# Side-chain substitutions in a minibinder for odorant binding protein 28

The target was odorant binding protein 28 from Cylas formicarius.

Target sequence: MFRILILCAAIATFSDCAYNKTEKLEVFFKDCQTKTGASQEDFEAIKQRRIPDTPEGLCMVECIFSKLKIFRDGKFNKNGMVLTFTPVLKGDMGKVKKLNEVATKCEKEVATKRNEKCQMVRTLIDCFSKYGNDLGLANQ

Starting binder sequence: VDKDDLLRRFIRLLFAGNGDASEEDIDKFLDLFKDNFEDSSDKEEVADIMFYDFSAIAAARASSSNSSESEEWIREFARVYLEFVELLA

A model of the two together, with the target as the first chain:
Amino acid sequence: MFRILILCAAIATFSDCAYNKTEKLEVFFKDCQTKTGASQEDFEAIKQRRIPDTPEGLCMVECIFSKLKIFRDGKFNKNGMVLTFTPVLKGDMGKVKKLNEVATKCEKEVATKRNEKCQMVRTLIDCFSKYGNDLGLANQ
Amino acid sequence: VDKDDLLRRFIRLLFAGNGDASEEDIDKFLDLFKDNFEDSSDKEEVADIMFYDFSAIAAARASSSNSSESEEWIREFARVYLEFVELLA
């Protein structure tokens, strides 16, 4: 594994290395879909960074966020959110600072609410829509 | 070679193309990174995440018309990554 990664970096032929974070996330998506019973429509929405409307889809997002360390020990982990979404911001430190500010505010809002049936995901999404809509983390 | 120094060099490379990260910004991001990896047993996962995030940004930069800057950046990433892999050994 590391020899392949080193070779790809040394040759600068990254298109040939076939390591793709989206494909890794798809493995998590399929596992979480199975565990939660989310529909194929929910799966496709989440894959496109759209917000699912169903309880099963919200639970699928919670499962995925737990695998990505965005949720840890049943709580929102703002640092996991920042690290997971930093590549979406394409190395723009100004946007990463904004993401961290919004995540800090949303950690406080989420902490004041009981988490019933994956509703922490809905609370988090609503909070980021309110304060962080210009970051482009969710489509639509 | 110091793990924190390697992580700082990686973080500088991550943000170099968009230009305005201060050393304070680097240190804050390093703290976020370390908070998610609690001990040295996570070194291989850290290295894989560094390579994955870097390769996404490197692919974007490789499509740039300024190939000499892209080559230097890729060489420095390869150097940082190899040092981190050696630290794991």
């Amino acid at each position: 594994m590391f020899r392949i990664l080193i070779l790809c970096a040394a040759i600068a032929t990254f298109s040939d290395c076939a390591y793709n974070k989206t494909e890794k996330l798809e493995v998590f998506f399929k596992d979480c879909q199975t565990k939660t019973g989310a529909s194929q429509e929910d799966f496709e929405a989440i894959k496109q960074r759209r917000i699912p409307d169903t309880p099963e889809g919200l639970c699928m997002v919670e499962c995925i966020f737990s695998k990505l360390k965005i949720f840890r020990d049943g709580k929102f982990n703002k640092n996991g959110m920042v690290l997971t979404f930093t590549p979406v911001l394409k190395g723009d430190m100004g946007k990463v600072k904004k993401l961290n500010e919004v995540a800090t505010k949303c950690e406080k809002e989420v902490a004041t609410k009981r988490n019933e049936k994956c509703q922490m995901v809905r609370t988090l999404i609503d909070c980021f829509s309110k304060y962080g809509n210009d970051l482009g983390l969710a489509n639509q | 070679v110091d793990k924190d120094d390697l992580l700082r060099r990686f973080i500088r490379l991550l943000f170099a193309g968009n230009g305005d990260a201060s050393e304070e910004d680097i240190d804050k991001f390093l703290d976020l990174f370390k908070d998610n990896f609690e001990d040295s047993s996570d070194k291989e996962e850290v290295a894989d995440i560094m390579f994955y995030d870097f390769s996404a940004i490197a692919a974007a930069r490789a499509s740039s018309s300024n190939s000499s800057e892209s080559e230097e950046w890729i060489r420095e990433f390869a150097r940082v990554y190899l040092e981190f892999v050696e630290l794991l050994a």

All structures and binding effects described here were computed predictions, not measurements.

1. The variant with threonine in place of Asp25 and aspartate in place of Asn36 was compared with the starting design, the initial incumbent. Its predicted binding was judged worse. The substitutions moved a negative charge along the binder's second helix, but neither design had a reliable placement on the target, so contacts could not explain the decline.

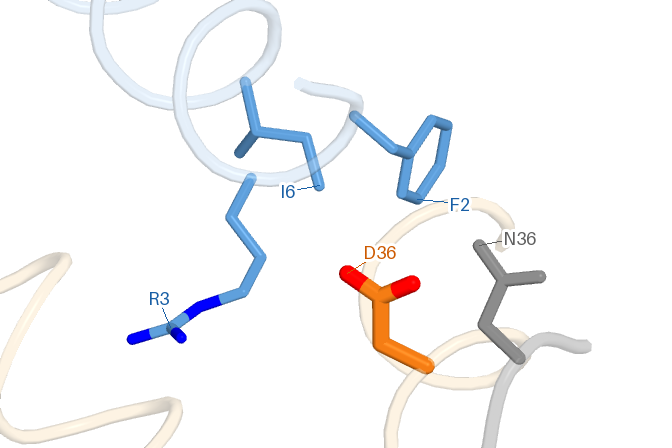
Aspartate (orange) in place of Asn36 (gray), with target Phe2, Arg3 and Ile6 (blue) and the old binder overlaid on the new pose. Throughout, dashed lines are the polar contacts of just the one model drawn; only those that persist from model to model count as bonds in the text.

2. With arginine in place of Leu32, predicted binding was weaker than the incumbent's. A hydrophobic side chain in the second helix became long and positively charged. The binder still had no settled position from which a cause could be read.

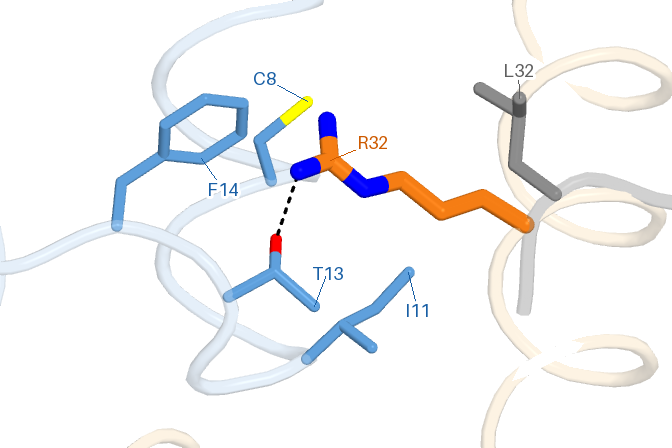
Arginine in place of Leu32, with target Ile11, Thr13 and Phe14 and the old binder overlaid on the new pose.

3. Glutamate in place of Asp39, lysine in place of Glu44 and tyrosine in place of Asp53 left predicted binding about level with the incumbent's. Binder Glu39, in a loop, formed a salt bridge with target Arg72. On the third helix, Tyr53 lay against target Thr84 and hydrogen-bonded to the backbone of target Leu83, while Lys44 found no lasting partner. These contacts brought no net gain, and the starting design stayed.

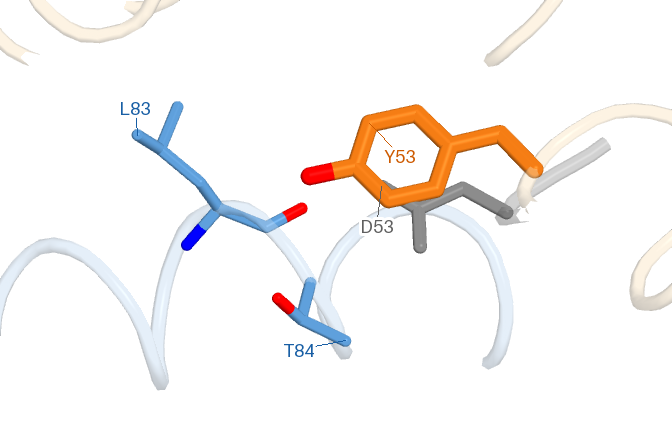
Tyrosine in place of Asp53, with target Leu83 and Thr84 and the old binder overlaid on the new pose.

4. With phenylalanine in place of Asn18 and aspartate in place of Glu44, the complex was predicted to form less readily. A binder loop gained an aromatic ring, and an acidic side chain on the third helix was shortened. Both complexes were too uncertain to show why this hurt.

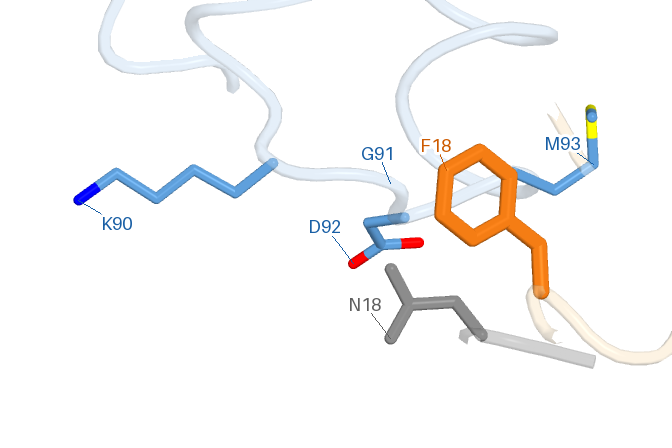
Phenylalanine in place of Asn18, with target Lys90, Gly91, Asp92 and Met93.

5. Given glutamate in place of Asp39, tyrosine in place of Asp53 and histidine in place of Glu69, the binder was expected to bind far better. Its Tyr53 packed against target Leu83 and Thr84, a surface plausibly better suited to a ring than to a carboxylate. Neither Glu39 nor His69, on the fourth helix, held a steady target contact. Variant 3 had also carried Glu39 and Tyr53, so gaining His69 or keeping Glu44 apparently mattered too, for reasons the contacts did not reveal. This variant became the incumbent.

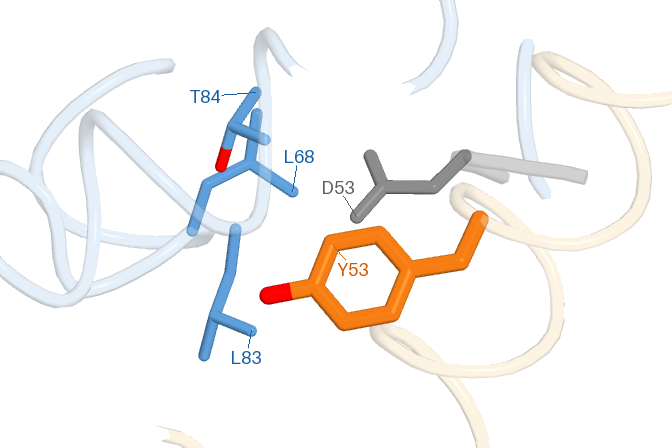
Tyrosine in place of Asp53, with target Leu68, Leu83 and Thr84 and the old binder overlaid on the new pose.

6. The variant with tyrosine in place of Phe29 and arginine in place of Leu32 was judged better in predicted binding. On the second helix, Tyr29 kept the ring's packing against target Leu83 and Thr86 and added a hydrogen bond to Thr86. Arg32 preserved leucine's contacts with target Asn79, Val82 and Leu83 while hydrogen-bonding to Asn79 and Asn100. Adding polar bonds without sacrificing packing probably helped. Arginine alone had fared worse in variant 2, so any benefit presumably depended on Tyr29 or an established interface. Both substitutions were kept.

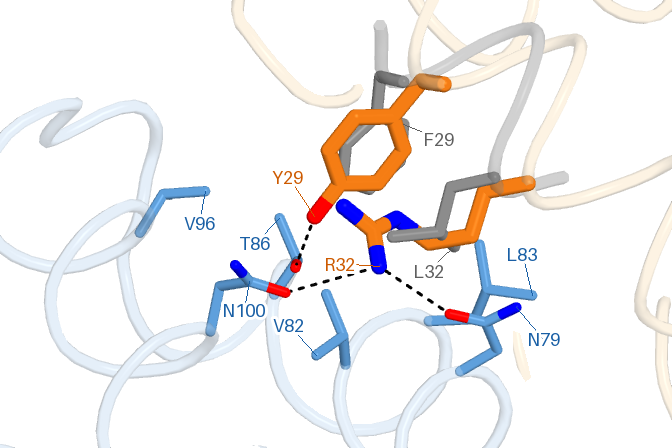
Tyrosine in place of Phe29 and arginine in place of Leu32, with target Asn79, Val82, Leu83, Thr86 and Asn100.

7. With lysine in place of Asn18 and alanine in place of both Leu30 and Arg75, predicted binding was far weaker than the incumbent's. Binder Asn18 had hydrogen-bonded to the backbone of target Gly91, and Arg75, on the fourth helix, had rested against target Leu7. Leu30 had lacked a steady target contact but may have supported the binder's fold. The variant could not be placed reliably, and no single substitution could be blamed.

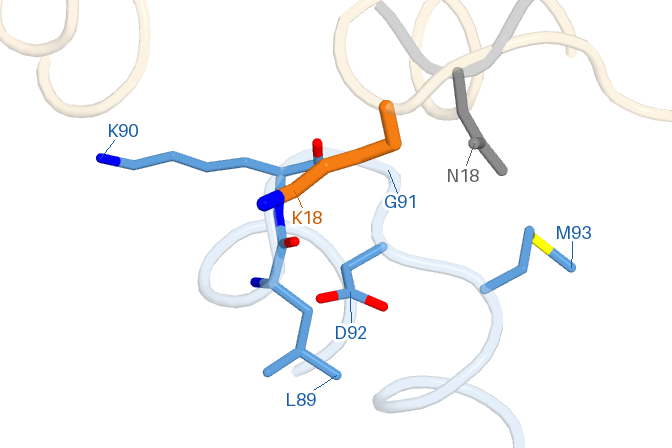
Lysine in place of Asn18, overlaid on the earlier pose, with target Lys90, Gly91 and Met93.

8. Tryptophan in place of Phe33 and glutamate in place of Asp48 put predicted binding below the incumbent's. Binder Phe33 had packed against target Leu83, which the bulkier tryptophan only grazed. On the third helix, Glu48 lost the contact that aspartate had made with target Phe28. The hydrogen bond from binder Tyr29 to target Thr86 also disappeared, suggesting that one or both larger side chains disturbed the fit.

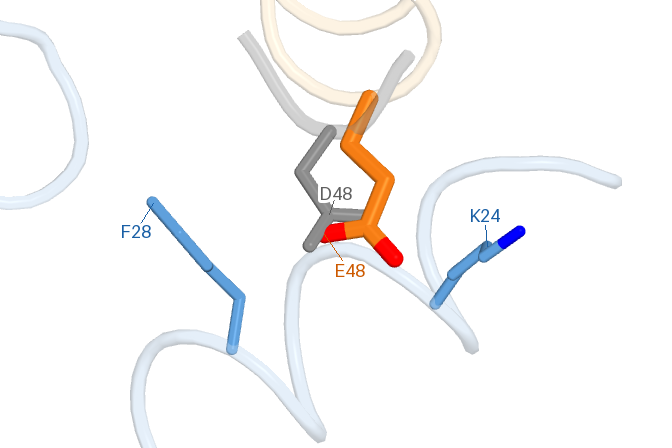
Glutamate in place of Asp48, with target Lys24 and Phe28.

9. With glutamate in place of Asp25 and serine in place of Ala60, the complex was predicted to form less readily. Either acid at binder position 25 touched target Met93. Ser60 traded alanine's packing against target Lys90 for a hydrogen bond to the backbone of target Pro87, while nearby binder Ala58 lost contact with target Phe14 and Ala18. The new bond may not have repaid the packing lost along the third helix.

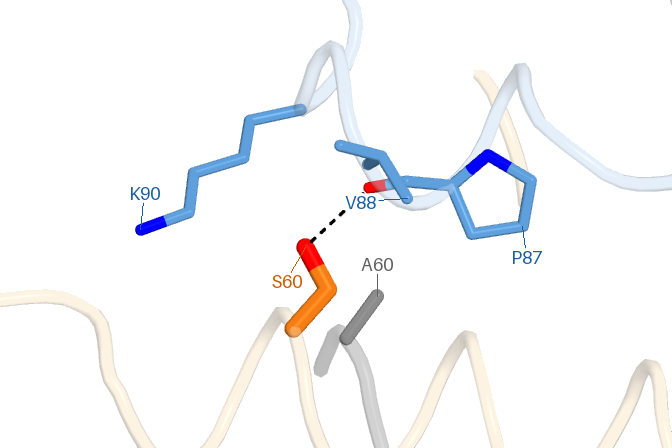
Serine in place of Ala60, with target Pro87, Val88 and Lys90.

10. Given valine in place of Asn36 and aspartate in place of Glu44, the binder was expected to bind better. Its Asn36 had hydrogen-bonded to target Arg72 and Asn77 and touched Leu83. Valine gave up those bonds but nestled against target Lys69, Asn79 and Leu83, and neighboring binder Asp35 gained a salt bridge to Arg72. Position 44 merely lost a glancing contact with target Lys24, making the compact valine the likelier contributor, though it was not tested alone. Both substitutions were carried forward.

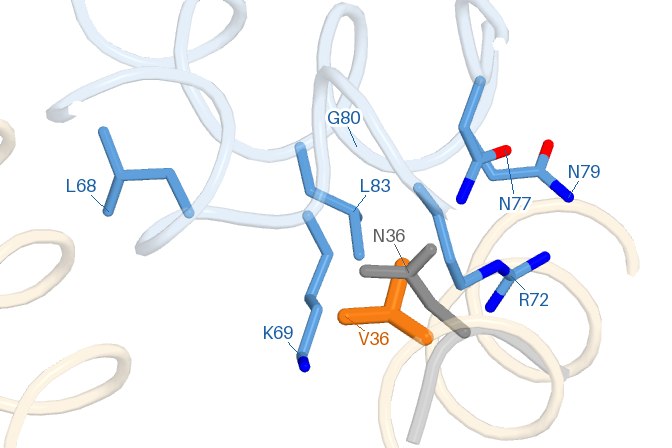
Valine in place of Asn36, with target Lys69, Arg72, Asn77, Asn79 and Leu83.

11. The variant with leucine in place of Phe51 was compared with the incumbent, and its predicted binding was judged better. Phenylalanine at this third-helix position had made no persistent target contact, whereas leucine packed against target Lys24 and Leu25. Farther along the helix, binder Ser55 and Ala58 engaged target Cys17, and Arg61 reached target Phe14. The smaller, branched side chain probably let the helix seat more closely. Leucine was retained.

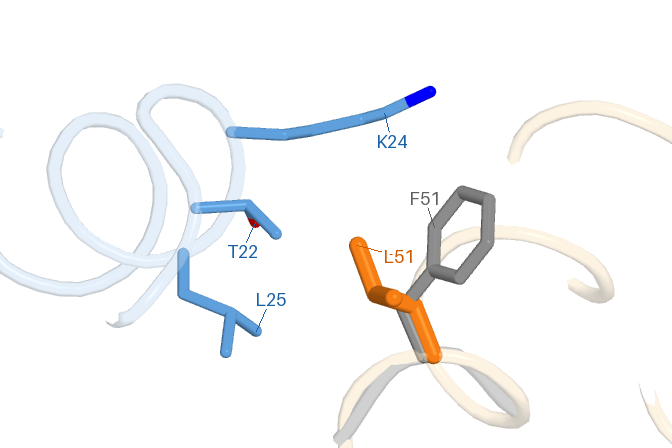
Leucine in place of Phe51, with target Thr22, Lys24 and Leu25.

12. With phenylalanine in place of Val36 and leucine in place of Ile49, predicted binding was far weaker than the incumbent's. Phe36 still touched target Lys69 and Leu83 but lost Asn79, and binder Asp35 lost its salt bridge and backbone hydrogen bond to target Arg72. On the third helix, Leu49 kept target Leu68 but lost Lys69. The ring may have been too bulky for valine's site, although this pair did not separate the two effects.

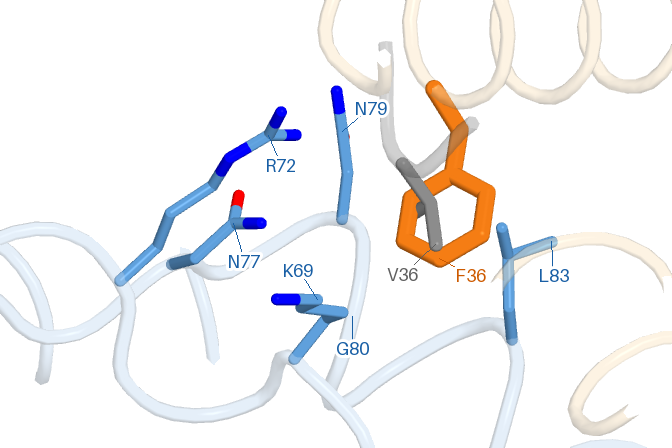
Phenylalanine in place of Val36, with target Lys69, Arg72, Asn79 and Leu83.

13. Isoleucine in place of Tyr52 and glutamate in place of Ala59 left predicted binding about level with the incumbent's. On the third helix, Ile52 retained contact with target Leu25 and Leu68 and exchanged target Phe29 for Phe28, suggesting that this hydrophobic patch accepted either side chain. Binder position 59 only brushed target Ala18, before and after. Neither substitution was adopted.

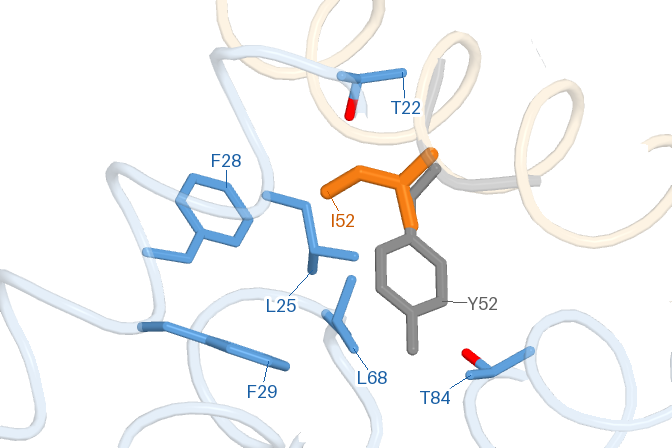
Isoleucine in place of Tyr52, with target Leu25, Phe28, Phe29 and Leu68.

14. With phenylalanine in place of Val36 and isoleucine in place of Tyr52, the complex was predicted to form far less readily. Ile52 still found packing, against target Lys24, Phe28 and Leu68. As in variant 12, however, position 36 lost target Asn79, and binder Asp35 parted from target Arg72. Since isoleucine had been tolerated in variant 13, phenylalanine was the likelier cause.

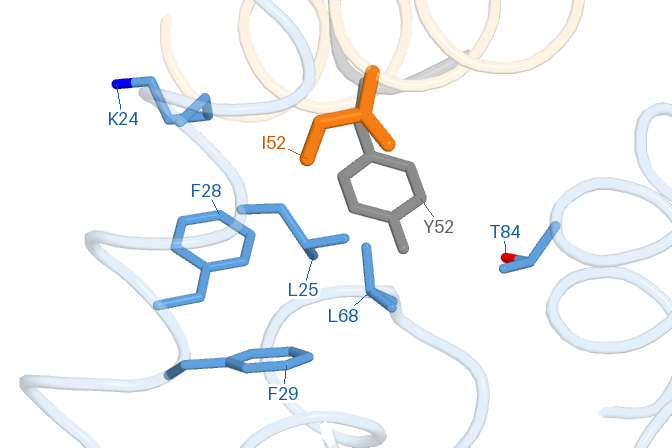
Isoleucine in place of Tyr52, with target Lys24, Leu25, Phe28, Phe29 and Leu68.

15. Given glutamate in place of Asp25 and histidine in place of Phe33, the binder was expected to bind far worse. Its Asp25 had only skimmed target Met93, whereas Phe33 had lain against target Leu83. The variant had no dependable placement. A smaller, polar ring may have suited that leucine poorly, but Glu25 had also appeared in the unsuccessful variant 9 and could not be cleared.

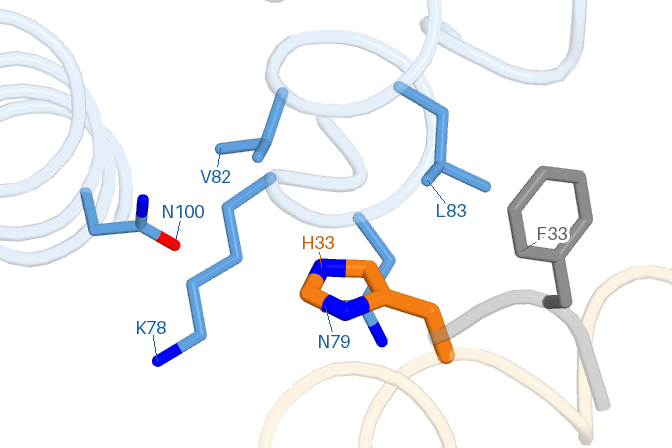
Histidine in place of Phe33, overlaid on the earlier pose, with target Asn79, Val82 and Leu83.

16. The variant with histidine in place of Phe33, isoleucine in place of Tyr52 and glutamate in place of Ser68 was judged far worse in predicted binding. Its position on the target was again uncertain. Binder Ser68, in a loop, had held no steady contact, and Ile52 had earlier preserved hydrophobic packing. Suspicion therefore fell on the substitution shared with variant 15, which removed the phenyl ring from beside target Leu83.

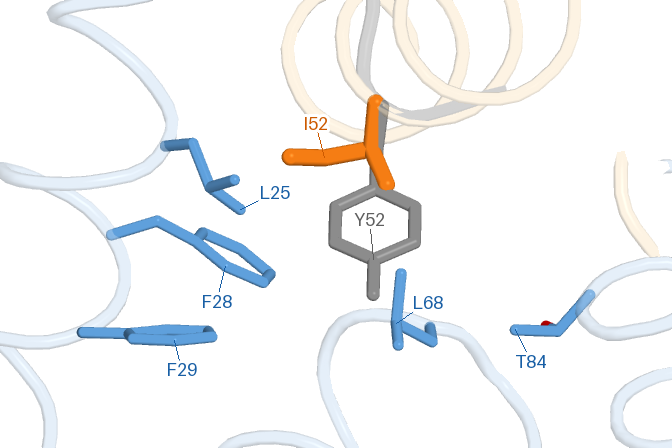
Isoleucine in place of Tyr52, with target Leu25, Phe28, Phe29, Leu68 and Thr84.

17. With only phenylalanine in place of Val36, predicted binding was far weaker than the incumbent's. Valine had fitted against target Lys69, Asn79 and Leu83, whereas the variant could not be positioned with confidence. This substitution alone thus sufficed for a large loss, supporting the inference from variants 12 and 14 that the site had little room for a ring.

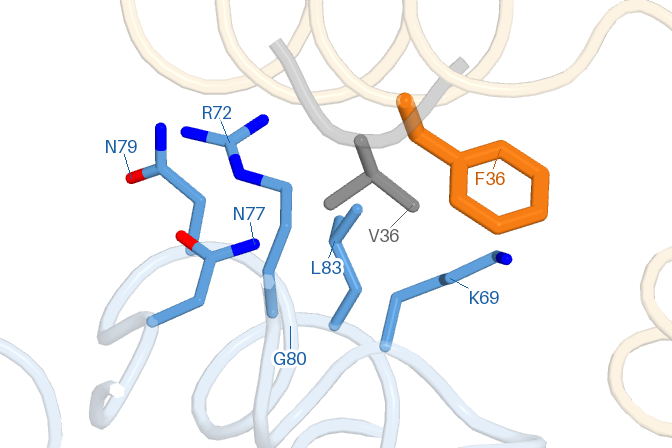
Phenylalanine in place of Val36, with target Lys69, Asn79, Gly80 and Leu83.

The best design overall was variant 11, predicted to bind far better than the starting design, with a confidently modelled interface. It differed from the start in carrying Tyr29, Arg32, Val36, Glu39, Asp44, Leu51, Tyr53 and His69.

Final binder sequence: VDKDDLLRRFIRLLFAGNGDASEEDIDKYLDRFKDVFEESSDKDEVADIMLYYFSAIAAARASSSNSSHSEEWIREFARVYLEFVELLA

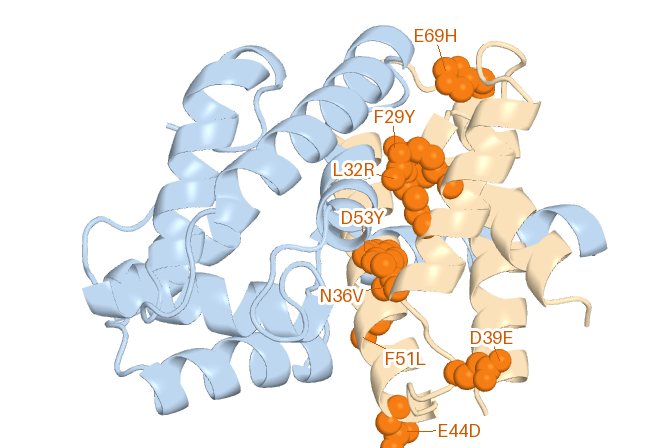
The final complex, with the target pale blue, the binder pale orange and the substituted side chains as orange spheres.

The predictions favored a binder that surrounded target Leu83 with aromatic side chains at positions 29, 33 and 53 and a compact hydrophobic one at 36. Polar bonds bordered this packing: binder Tyr29 reached target Thr86 and Asn100, and binder Arg32 reached target Asn79 and Asn100. Acidic side chains at binder positions 35, 45 and 48 paired with target Arg72, Lys69 and Lys24, respectively.

Along the third helix, the predictions favored hydrophobic contact with target Leu25 and Leu68, supplied by binder Ile49, Leu51 and Tyr52, with isoleucine apparently acceptable at 52. Binder Ala58, Trp73 and Phe77 extended the interface over target Phe14, although those positions were never varied.

The clearest thing to avoid was phenylalanine at binder position 36, and phenylalanine was also inferior to leucine at 51. With less certainty, because the substitutions came in combinations, the predictions disfavored histidine or tryptophan in place of Phe33 and changes that gave up existing contacts at binder Asn18, Asp48, Ala60 or Arg75.